# Variants of a minibinder against a glutaredoxin domain-containing protein

The target was a glutaredoxin domain-containing protein from Hemphillvirus.

Target sequence: MKIIMYTKDKCPNCERAKFMLNYSPIPVELEIRNIESGKDAEKHENTLKNIIKSNSLPTLMVHNKLGTFEEEGDYYEALIGFDDNLGRLQEVLGL

Starting binder sequence: MTLEEAKRLEARRLRQAEAAIAEYLAVLEEEKALNGDETMGQLWAMDTPSAKRSRRYVRRVFIKMVRAHSPWEAARELRKRKAAQ

In silico complex, binder last:
Amino acid sequence: MKIIMYTKDKCPNCERAKFMLNYSPIPVELEIRNIESGKDAEKHENTLKNIIKSNSLPTLMVHNKLGTFEEEGDYYEALIGFDDNLGRLQEVLGL
Amino acid sequence: MTLEEAKRLEARRLRQAEAAIAEYLAVLEEEKALNGDETMGQLWAMDTPSAKRSRRYVRRVFIKMVRAHSPWEAARELRKRKAAQ
């Protein structure tokens, strides 16, 4: 399963999310999109703030056919923030 | 709290987190073996009473492990702040 994660440097909740996903009983391929570092940082920040309209990190994009975000023919729902979405993330992982 | 006290707290929380990870990994492998799951994800798709019980057990231990991780991260940050003073 692929999950897209928007992050920044020095993000404790991003590290908690990475830890949870790294130990998921269902294999997760995590695509990191850092909004502060890397050659695509400005692009990622623009997408996060202006398209997804998120002001919270981490923001996770998970596949959902009814999701409102489309990228390369795939549909996604946004899980904005870690603690508020633990229940939904468990459902996505089959937990 | 002194720096040395913060270091001891961090070490204790790390040991607790490591024990929870080890328990989770052992349970996951045992429950997969009980259900004949040779590839990842098959346990979560099986519709047998045994698989349903195994998934419930694995979920419980997984959540316990996730909860044990946060206290260690908090202790590490506290030790870092004390070391910087």
């Amino acid at each position: 399963m692929k999950i897209i994660m928007y992050t920044k440097d020095k993000c404790p909740n991003c590290e908690r999310a990475k830890f949870m996903l790294n130990y998921s009983p269902i294999p997760v391929e995590l695509e990191i999109r850092n909004i502060e570092s890397g050659k695509d940082a400005e692009k990622h920040e623009n997408t996060l703030k202006n398209i997804i309209k998120s002001n919270s990190l981490p923001t996770l994009m998970v596949h959902n056919k009814l999701g409102t975000f489309e990228e390369e023919g795939d549909y996604y729902e946004a899980l904005i923030g870690f603690d508020d979405n633990l229940g939904r993330l468990q459902e996505v992982l089959g937990l | 709290m002194t720096l040395e006290e913060a270091k001891r707290l961090e070490a204790r929380r790390l040991r607790q987190a490591e024990a929870a990870i080890a328990e989770y990994l052992a349970v996951l492998e045992e429950e997969k073996a009980l259900n004949g799951d040779e590839t990842m994800g098959q346990l979560w798709a099986m519709d047998t009473p045994s698989a349903k019980r195994s998934r419930r057990y694995v979920r419980r231990v997984f959540i316990k492990m996730v909860r044990a991780h946060s206290p260690w991260e908090a202790a590490r940050e506290l030790r870092k702040r004390k070391a910087a003073q």

All structures and binding outcomes described here were computed, not measured.

## The contact with target Tyr23

The first step was Y24W, on helix 1 of the binder, where Tyr24 lay against target Tyr23 and hydrogen-bonded to its backbone. Computed against the starting design, the mutation was negative for binding, so the start remained the reference, meaning the best design so far. The variant could not be placed reliably on the target. Tryptophan is larger than tyrosine and lacks its hydroxyl, so it may have been unable to pack and hydrogen-bond in the same space.

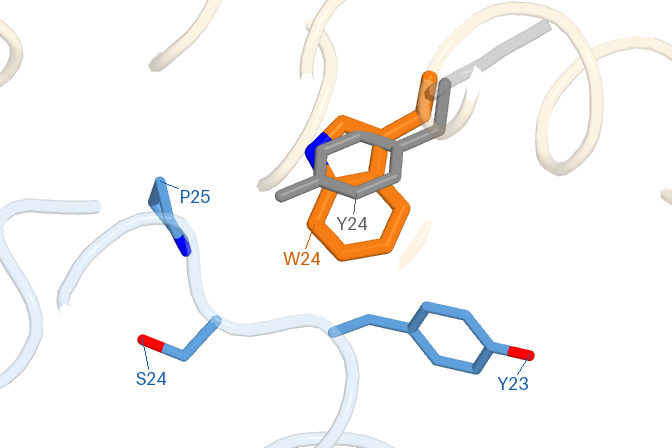
Y24W is shown with the old side chain in gray, the new one in orange, and target Tyr23, Ser24 and Pro25 in blue. These views use one predicted model apiece and draw its polar contacts as dashes; the text follows the consensus of the predictions, so the two can differ.

## Helix 3 near target Gln90 and Leu95

F62H changed a binder ring that rested against target Met20, Tyr23, Pro25 and Leu95. The variant was predicted to bind far more strongly than the reference and replaced it. His62 kept the contacts with target Met20 and Leu95 and formed a hydrogen bond to target Gln90. Binder Arg59 also engaged that glutamine, through packing and a backbone hydrogen bond. Histidine offers polar nitrogens on a flat ring, and better anchoring at the glutamine plausibly helped in this particular background.

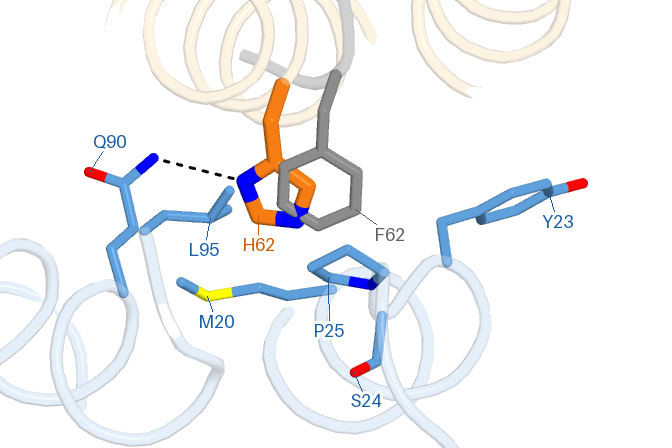
F62H is shown among target Met20, Tyr23, Pro25, Gln90 and Leu95.

Next came I63M, at a binder isoleucine touching target Leu86 and Gln90. The binder with I63M was a stronger predicted hit and became the reference. Met63 touched the same partners, while binder Met40 gained contacts with target Pro25 and Ile26. Methionine is hydrophobic but unbranched and flexible, so it may have settled more comfortably onto this surface.

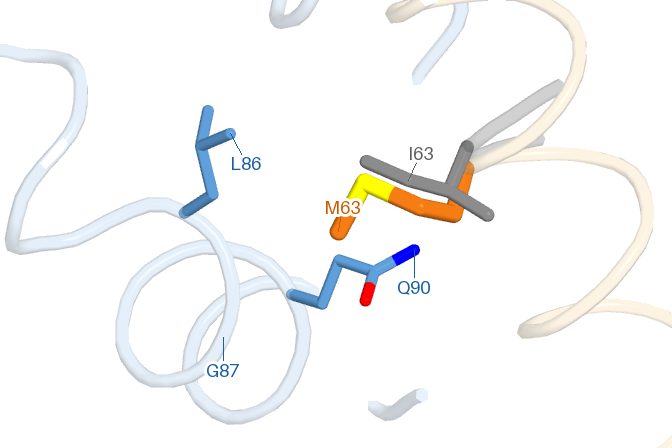
I63M is shown beside target Leu86, Gly87 and Gln90.

R59H replaced a binder arginine that lay along target Gln90 and Leu95. It hydrogen-bonded to the backbones of target Gly87 and Leu95, and to Gln90 through both its side chain and its backbone. The computed outcome was strongly negative for binding, and the reference stood. His59 still touched target Gln90 and Leu95 but made no hydrogen bonds. Binder Met40 lost target Pro25 and Ile26, and binder Trp44 also lost Ile26. A short, rigid ring may have sat awkwardly among these neighbors.

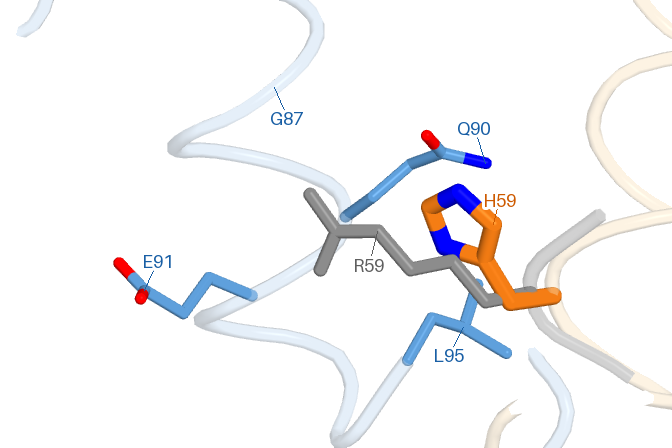
R59H is shown with target Gly87, Gln90, Glu91 and Leu95.

H62F restored the binder's original phenylalanine. His62 was by then touching target Met20 and Leu95 and hydrogen-bonding to target Gln90 and the Tyr23 backbone. In the prediction, the variant seemed to bind about as strongly as the reference, so His62 stayed. Phe62 spread across target Met20, Tyr23, Ser24, Pro25, Leu93 and Leu95, and binder Met63 reached target Met20, although binder Met40 and Val58 lost contacts. Broader packing may have offset the missing hydrogen bonds. Histidine's earlier advantage was absent with Met63 in place, which suggests that it depended on context.

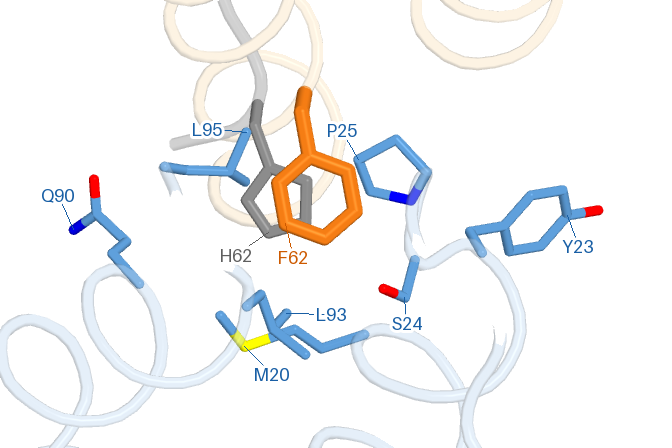
H62F is shown among target Met20, Tyr23, Pro25, Gln90, Leu93 and Leu95.

## Side chains facing target Tyr23 and Gln90

L25D put an acid on helix 1, where binder Leu25 leaned on target Tyr23. The binder with L25D was a comparable hit by prediction, and the mutation was not kept. Asp25 only grazed the tyrosine. Binder Arg55 gained a contact with target Leu95, while binder Met40 and Trp44 lost some packing. The leucine's contact was probably peripheral.

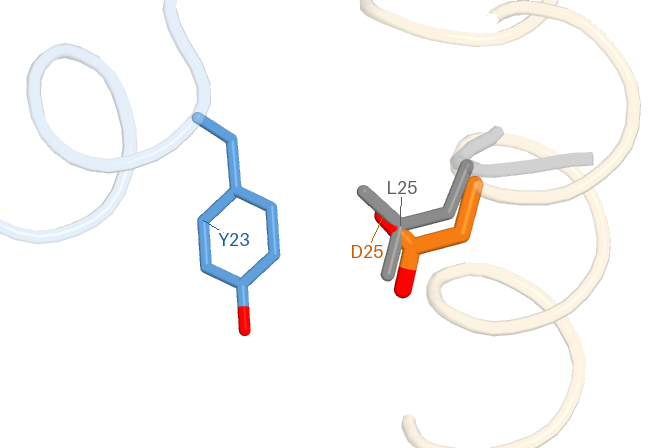
L25D is shown next to target Tyr23.

R59G removed the side chain of binder Arg59, which packed against target Gln90 and Leu95 and hydrogen-bonded to Gln90 and the target backbone. Computed against the reference, the effect on binding was flat, and arginine stayed. Gly59 retained only the backbone hydrogen bond to target Gln90, and binder Met40 lost target Pro25 and Ile26. The arginine side chain thus appeared dispensable despite its contacts. The trouble with R59H more likely came from accommodating the ring, or from losing the backbone bond that glycine preserved.

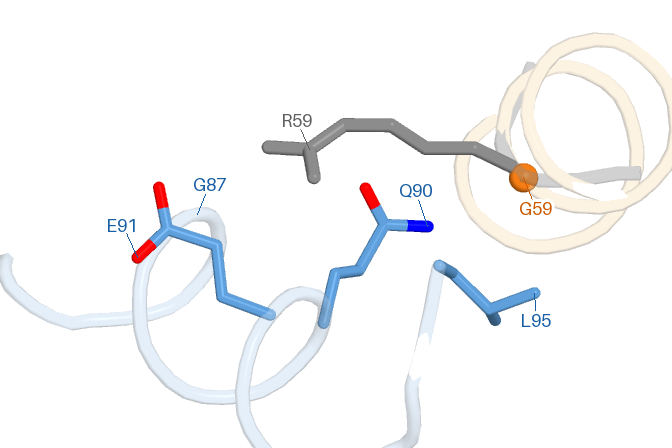
R59G is shown with target Gly87, Gln90, Glu91 and Leu95.

Y24H returned to the binder tyrosine that touched target Tyr23 and bonded to its backbone. This variant was predicted to bind far less strongly than the reference and was dropped. No dependable bound arrangement emerged. Histidine can donate a hydrogen bond, but it may have been too short to reach where the tyrosine hydroxyl did.

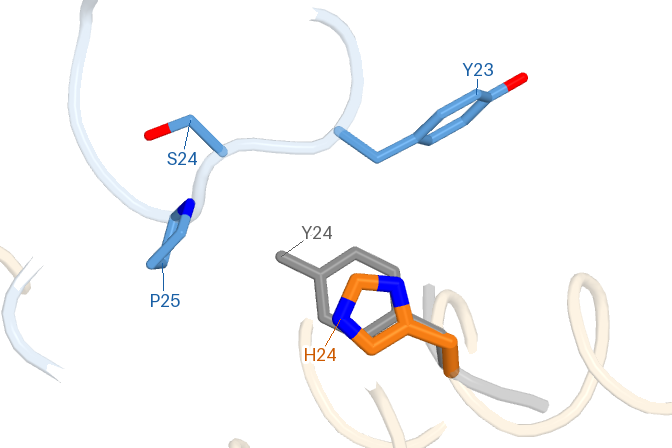
Y24H is overlaid on the reference pose beside target Tyr23, Ser24 and Pro25.

M63R introduced a positive charge where binder Met63 met target Leu86 and Gln90. The binder with M63R was a much weaker predicted hit, so Met63 remained. The variant's position on the target was uncertain, leaving no contacts to interpret. Isoleucine and methionine are both nonpolar, and arginine may have paid a high price for shedding water beside the target's leucine.

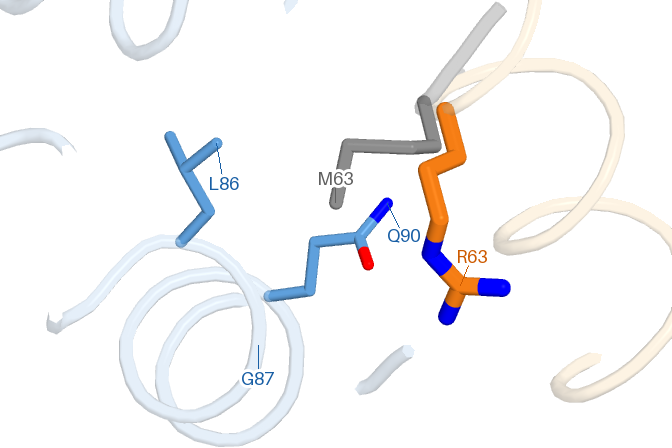
M63R is overlaid on the reference pose beside target Leu86, Gly87 and Gln90.

## The edge near target Glu15 and Arg16

E73V changed a glutamate farther along binder helix 3 that only brushed target Glu15 and Arg16. The computed outcome was positive for binding, and this variant became the reference. Val73 rested on target Pro12, binder Arg76 formed a salt bridge with target Glu15, and binder Arg55 reached target Gly94 and Leu95. Binder Met40 and Trp44 gave up some packing. Valine probably suited the nonpolar proline ring, and removing a negative charge near the target's glutamate may have encouraged the salt bridge.

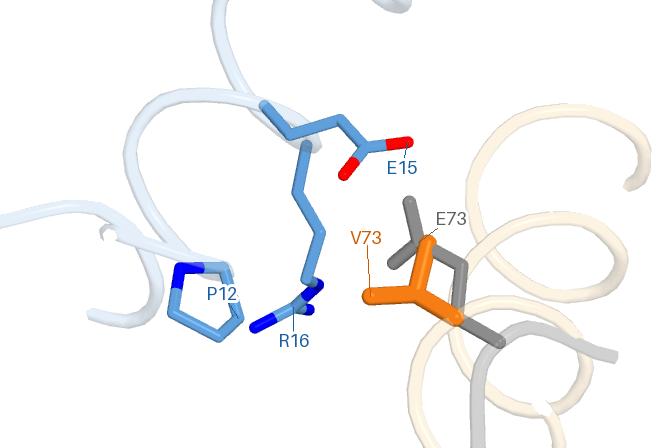
E73V is shown with target Pro12, Glu15 and Arg16.

## The target's C-terminus and the patch around its Phe19

R59H was then tried in the Val73 background, where binder Arg59 touched target Gln90 and Leu95 and bonded to Gln90 through its own backbone. The modelled variant seemed to bind far less strongly than the reference and was set aside. It had no trustworthy placement, so contacts could not explain the result, though a poor fit of the ring in these surroundings remained plausible.

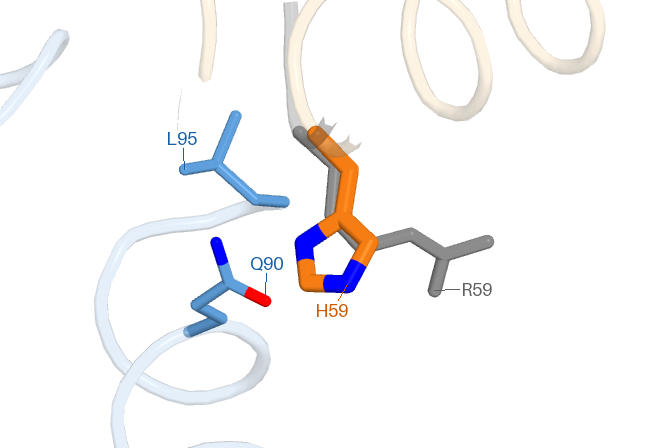
R59H is overlaid on the reference pose beside target Gln90 and Leu95.

I21V shortened a binder side chain lying against target Phe19 and Tyr23. The binder with I21V was predicted to be a hit comparable to the reference, which kept Ile21. Val21 touched both aromatic rings as before, suggesting that isoleucine's extra carbon contributed little.

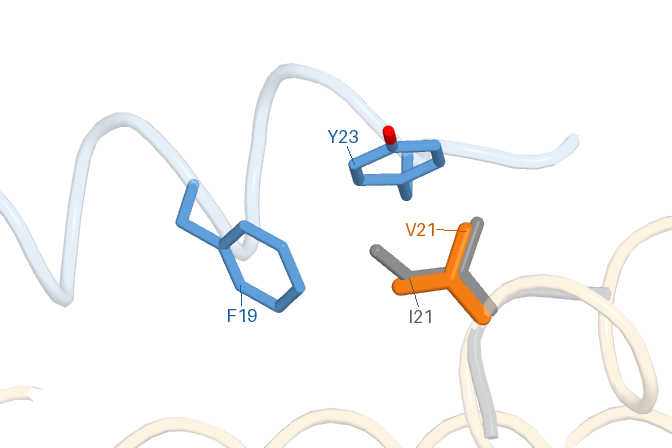
I21V is shown against target Phe19 and Tyr23.

V66L enlarged a binder residue that sat on target Met20. Computed against the reference, it was strongly negative for binding, and Val66 stayed. Leu66 touched target Phe19 as well as Met20. However, binder His62 lost a hydrogen bond to the backbone of target Met20, and binder Arg55 lost target Gly94 and Leu95. The added bulk may have nudged helix 3 away, buying a local contact at the expense of the wider fit.

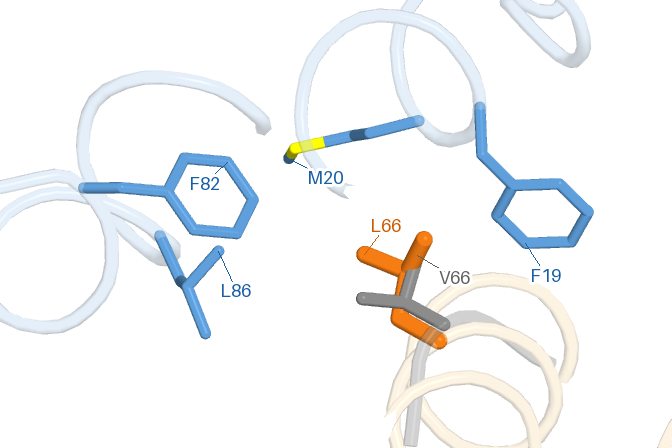
V66L is shown with target Phe19, Met20, Phe82 and Leu86.

R55G removed the binder side chain that lay against Gly94 and Leu95 at the target's C-terminus. The variant was expected to bind far less strongly than the reference and was not carried forward. Gly55 made no consistent contact, the binder shifted on the target, and binder His62 lost its bond to the backbone of target Met20. Lost packing could have been responsible, as could glycine's tendency to loosen a helix.

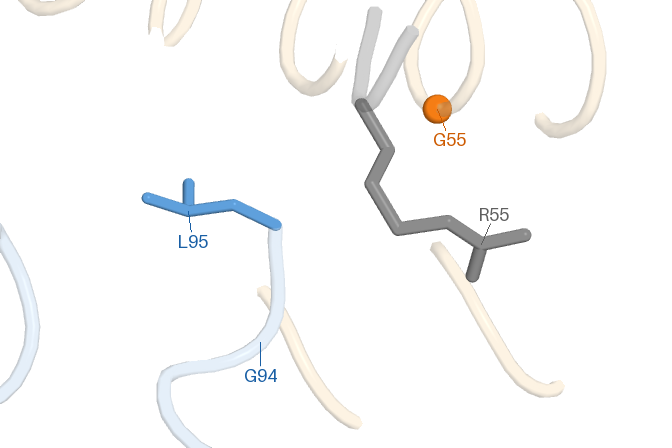
R55G is shown beside target Gly94 and Leu95.

## Around the target loop following Tyr23

Y24V placed a small, branched side chain where binder Tyr24 packed against target Tyr23 and hydrogen-bonded to its backbone. The binder with Y24V was a far weaker predicted hit, leaving the reference unchanged. Its bound structure could not be assigned with confidence. Valine has neither a ring nor a hydroxyl, and together with tryptophan and histidine it suggested that the site depended on tyrosine's particular shape and reach.

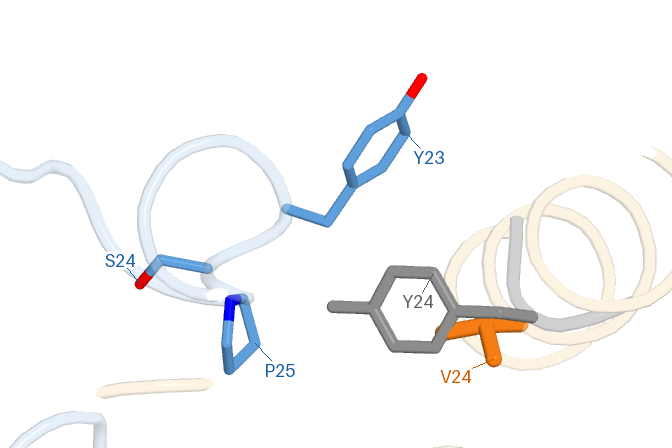
Y24V is overlaid on the reference pose beside target Tyr23, Ser24 and Pro25.

The next step combined G41E, R59H and H62F. Binder Gly41, on helix 2, scarcely reached target Ile26. Binder Arg59 touched target Gln90 and Leu95, with its backbone bonded to Gln90. Binder His62 touched target Met20 and Leu95 and hydrogen-bonded to target Gln90 and the backbones of Met20 and Tyr23. The computed outcome of the combination was positive for binding, and all three mutations entered the reference.

Binder Glu41 now lay against target Pro27. Binder His59 hydrogen-bonded to target Gln90 and touched Leu95, while binder Phe62 covered target Met20, Tyr23, Ser24, Pro25, Leu93 and Leu95. Binder Tyr24 and Met40 gained target Pro25, and binder Trp44 regained target Ile26, whereas binder Leu28 and Arg55 lost contacts. Perhaps His59 took over the glutamine from His62, leaving phenylalanine to fill the nonpolar patch. That would fit the poor showing of R59H whenever His62 was present, but G41E was never tested alone, and no single mutation could be credited.

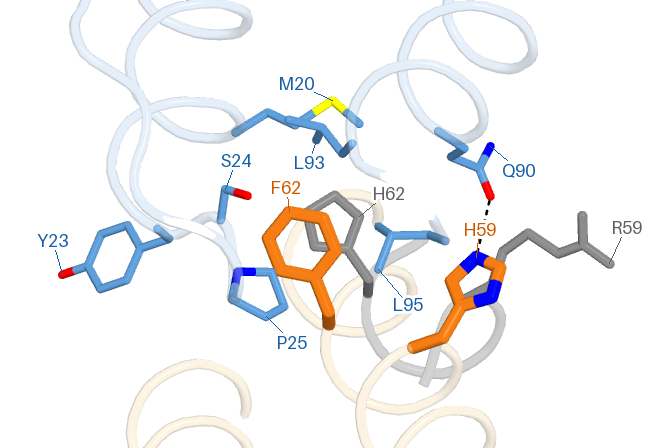
H62F and R59H are shown among target Met20, Tyr23, Pro25, Gln90, Leu93 and Leu95.

## The whole interface

This variant was the best overall. It differed from the start by G41E, R59H, I63M and E73V, was predicted to bind far more strongly, and had a confidently modelled interface.

Final binder sequence: MTLEEAKRLEARRLRQAEAAIAEYLAVLEEEKALNGDETMEQLWAMDTPSAKRSRRYVHRVFMKMVRAHSPWVAARELRKRKAAQ

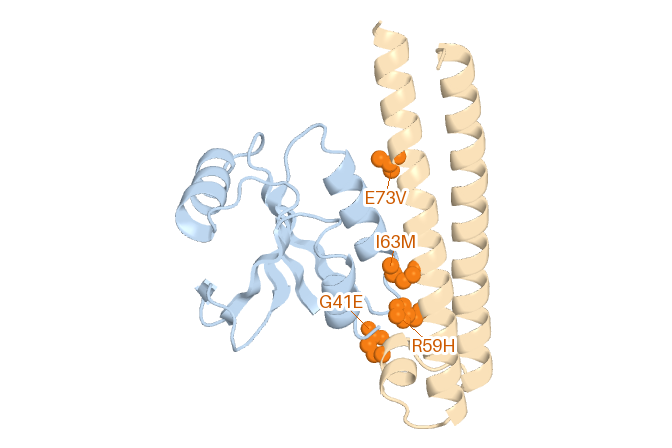
The final complex is shown with the target in pale blue, the binder in pale orange, and side chains that differ from the start as orange spheres.

The predictions favored a binder that covered the target's Phe19, Met20, Tyr23 and Pro25 with well-fitted nonpolar side chains. Binder position 24 called for tyrosine, with its bond to the backbone of target Tyr23. Valine was preferred at binder position 66, flexible methionine at 63, and valine at 73, beside target Pro12 and near the salt bridge from binder Arg76 to target Glu15. Binder positions 21 and 25 were more forgiving, accepting valine and aspartate respectively.

Binder positions 59 and 62 were best considered together, as a way to hydrogen-bond to target Gln90 while packing against target Met20 and Leu95. The most favored arrangement was His59 with Phe62, accompanied by Glu41. The predictions argued against histidine at both 59 and 62, against tryptophan, histidine or valine at 24, and against arginine's charge at 63, leucine's bulk at 66 and glycine at 55.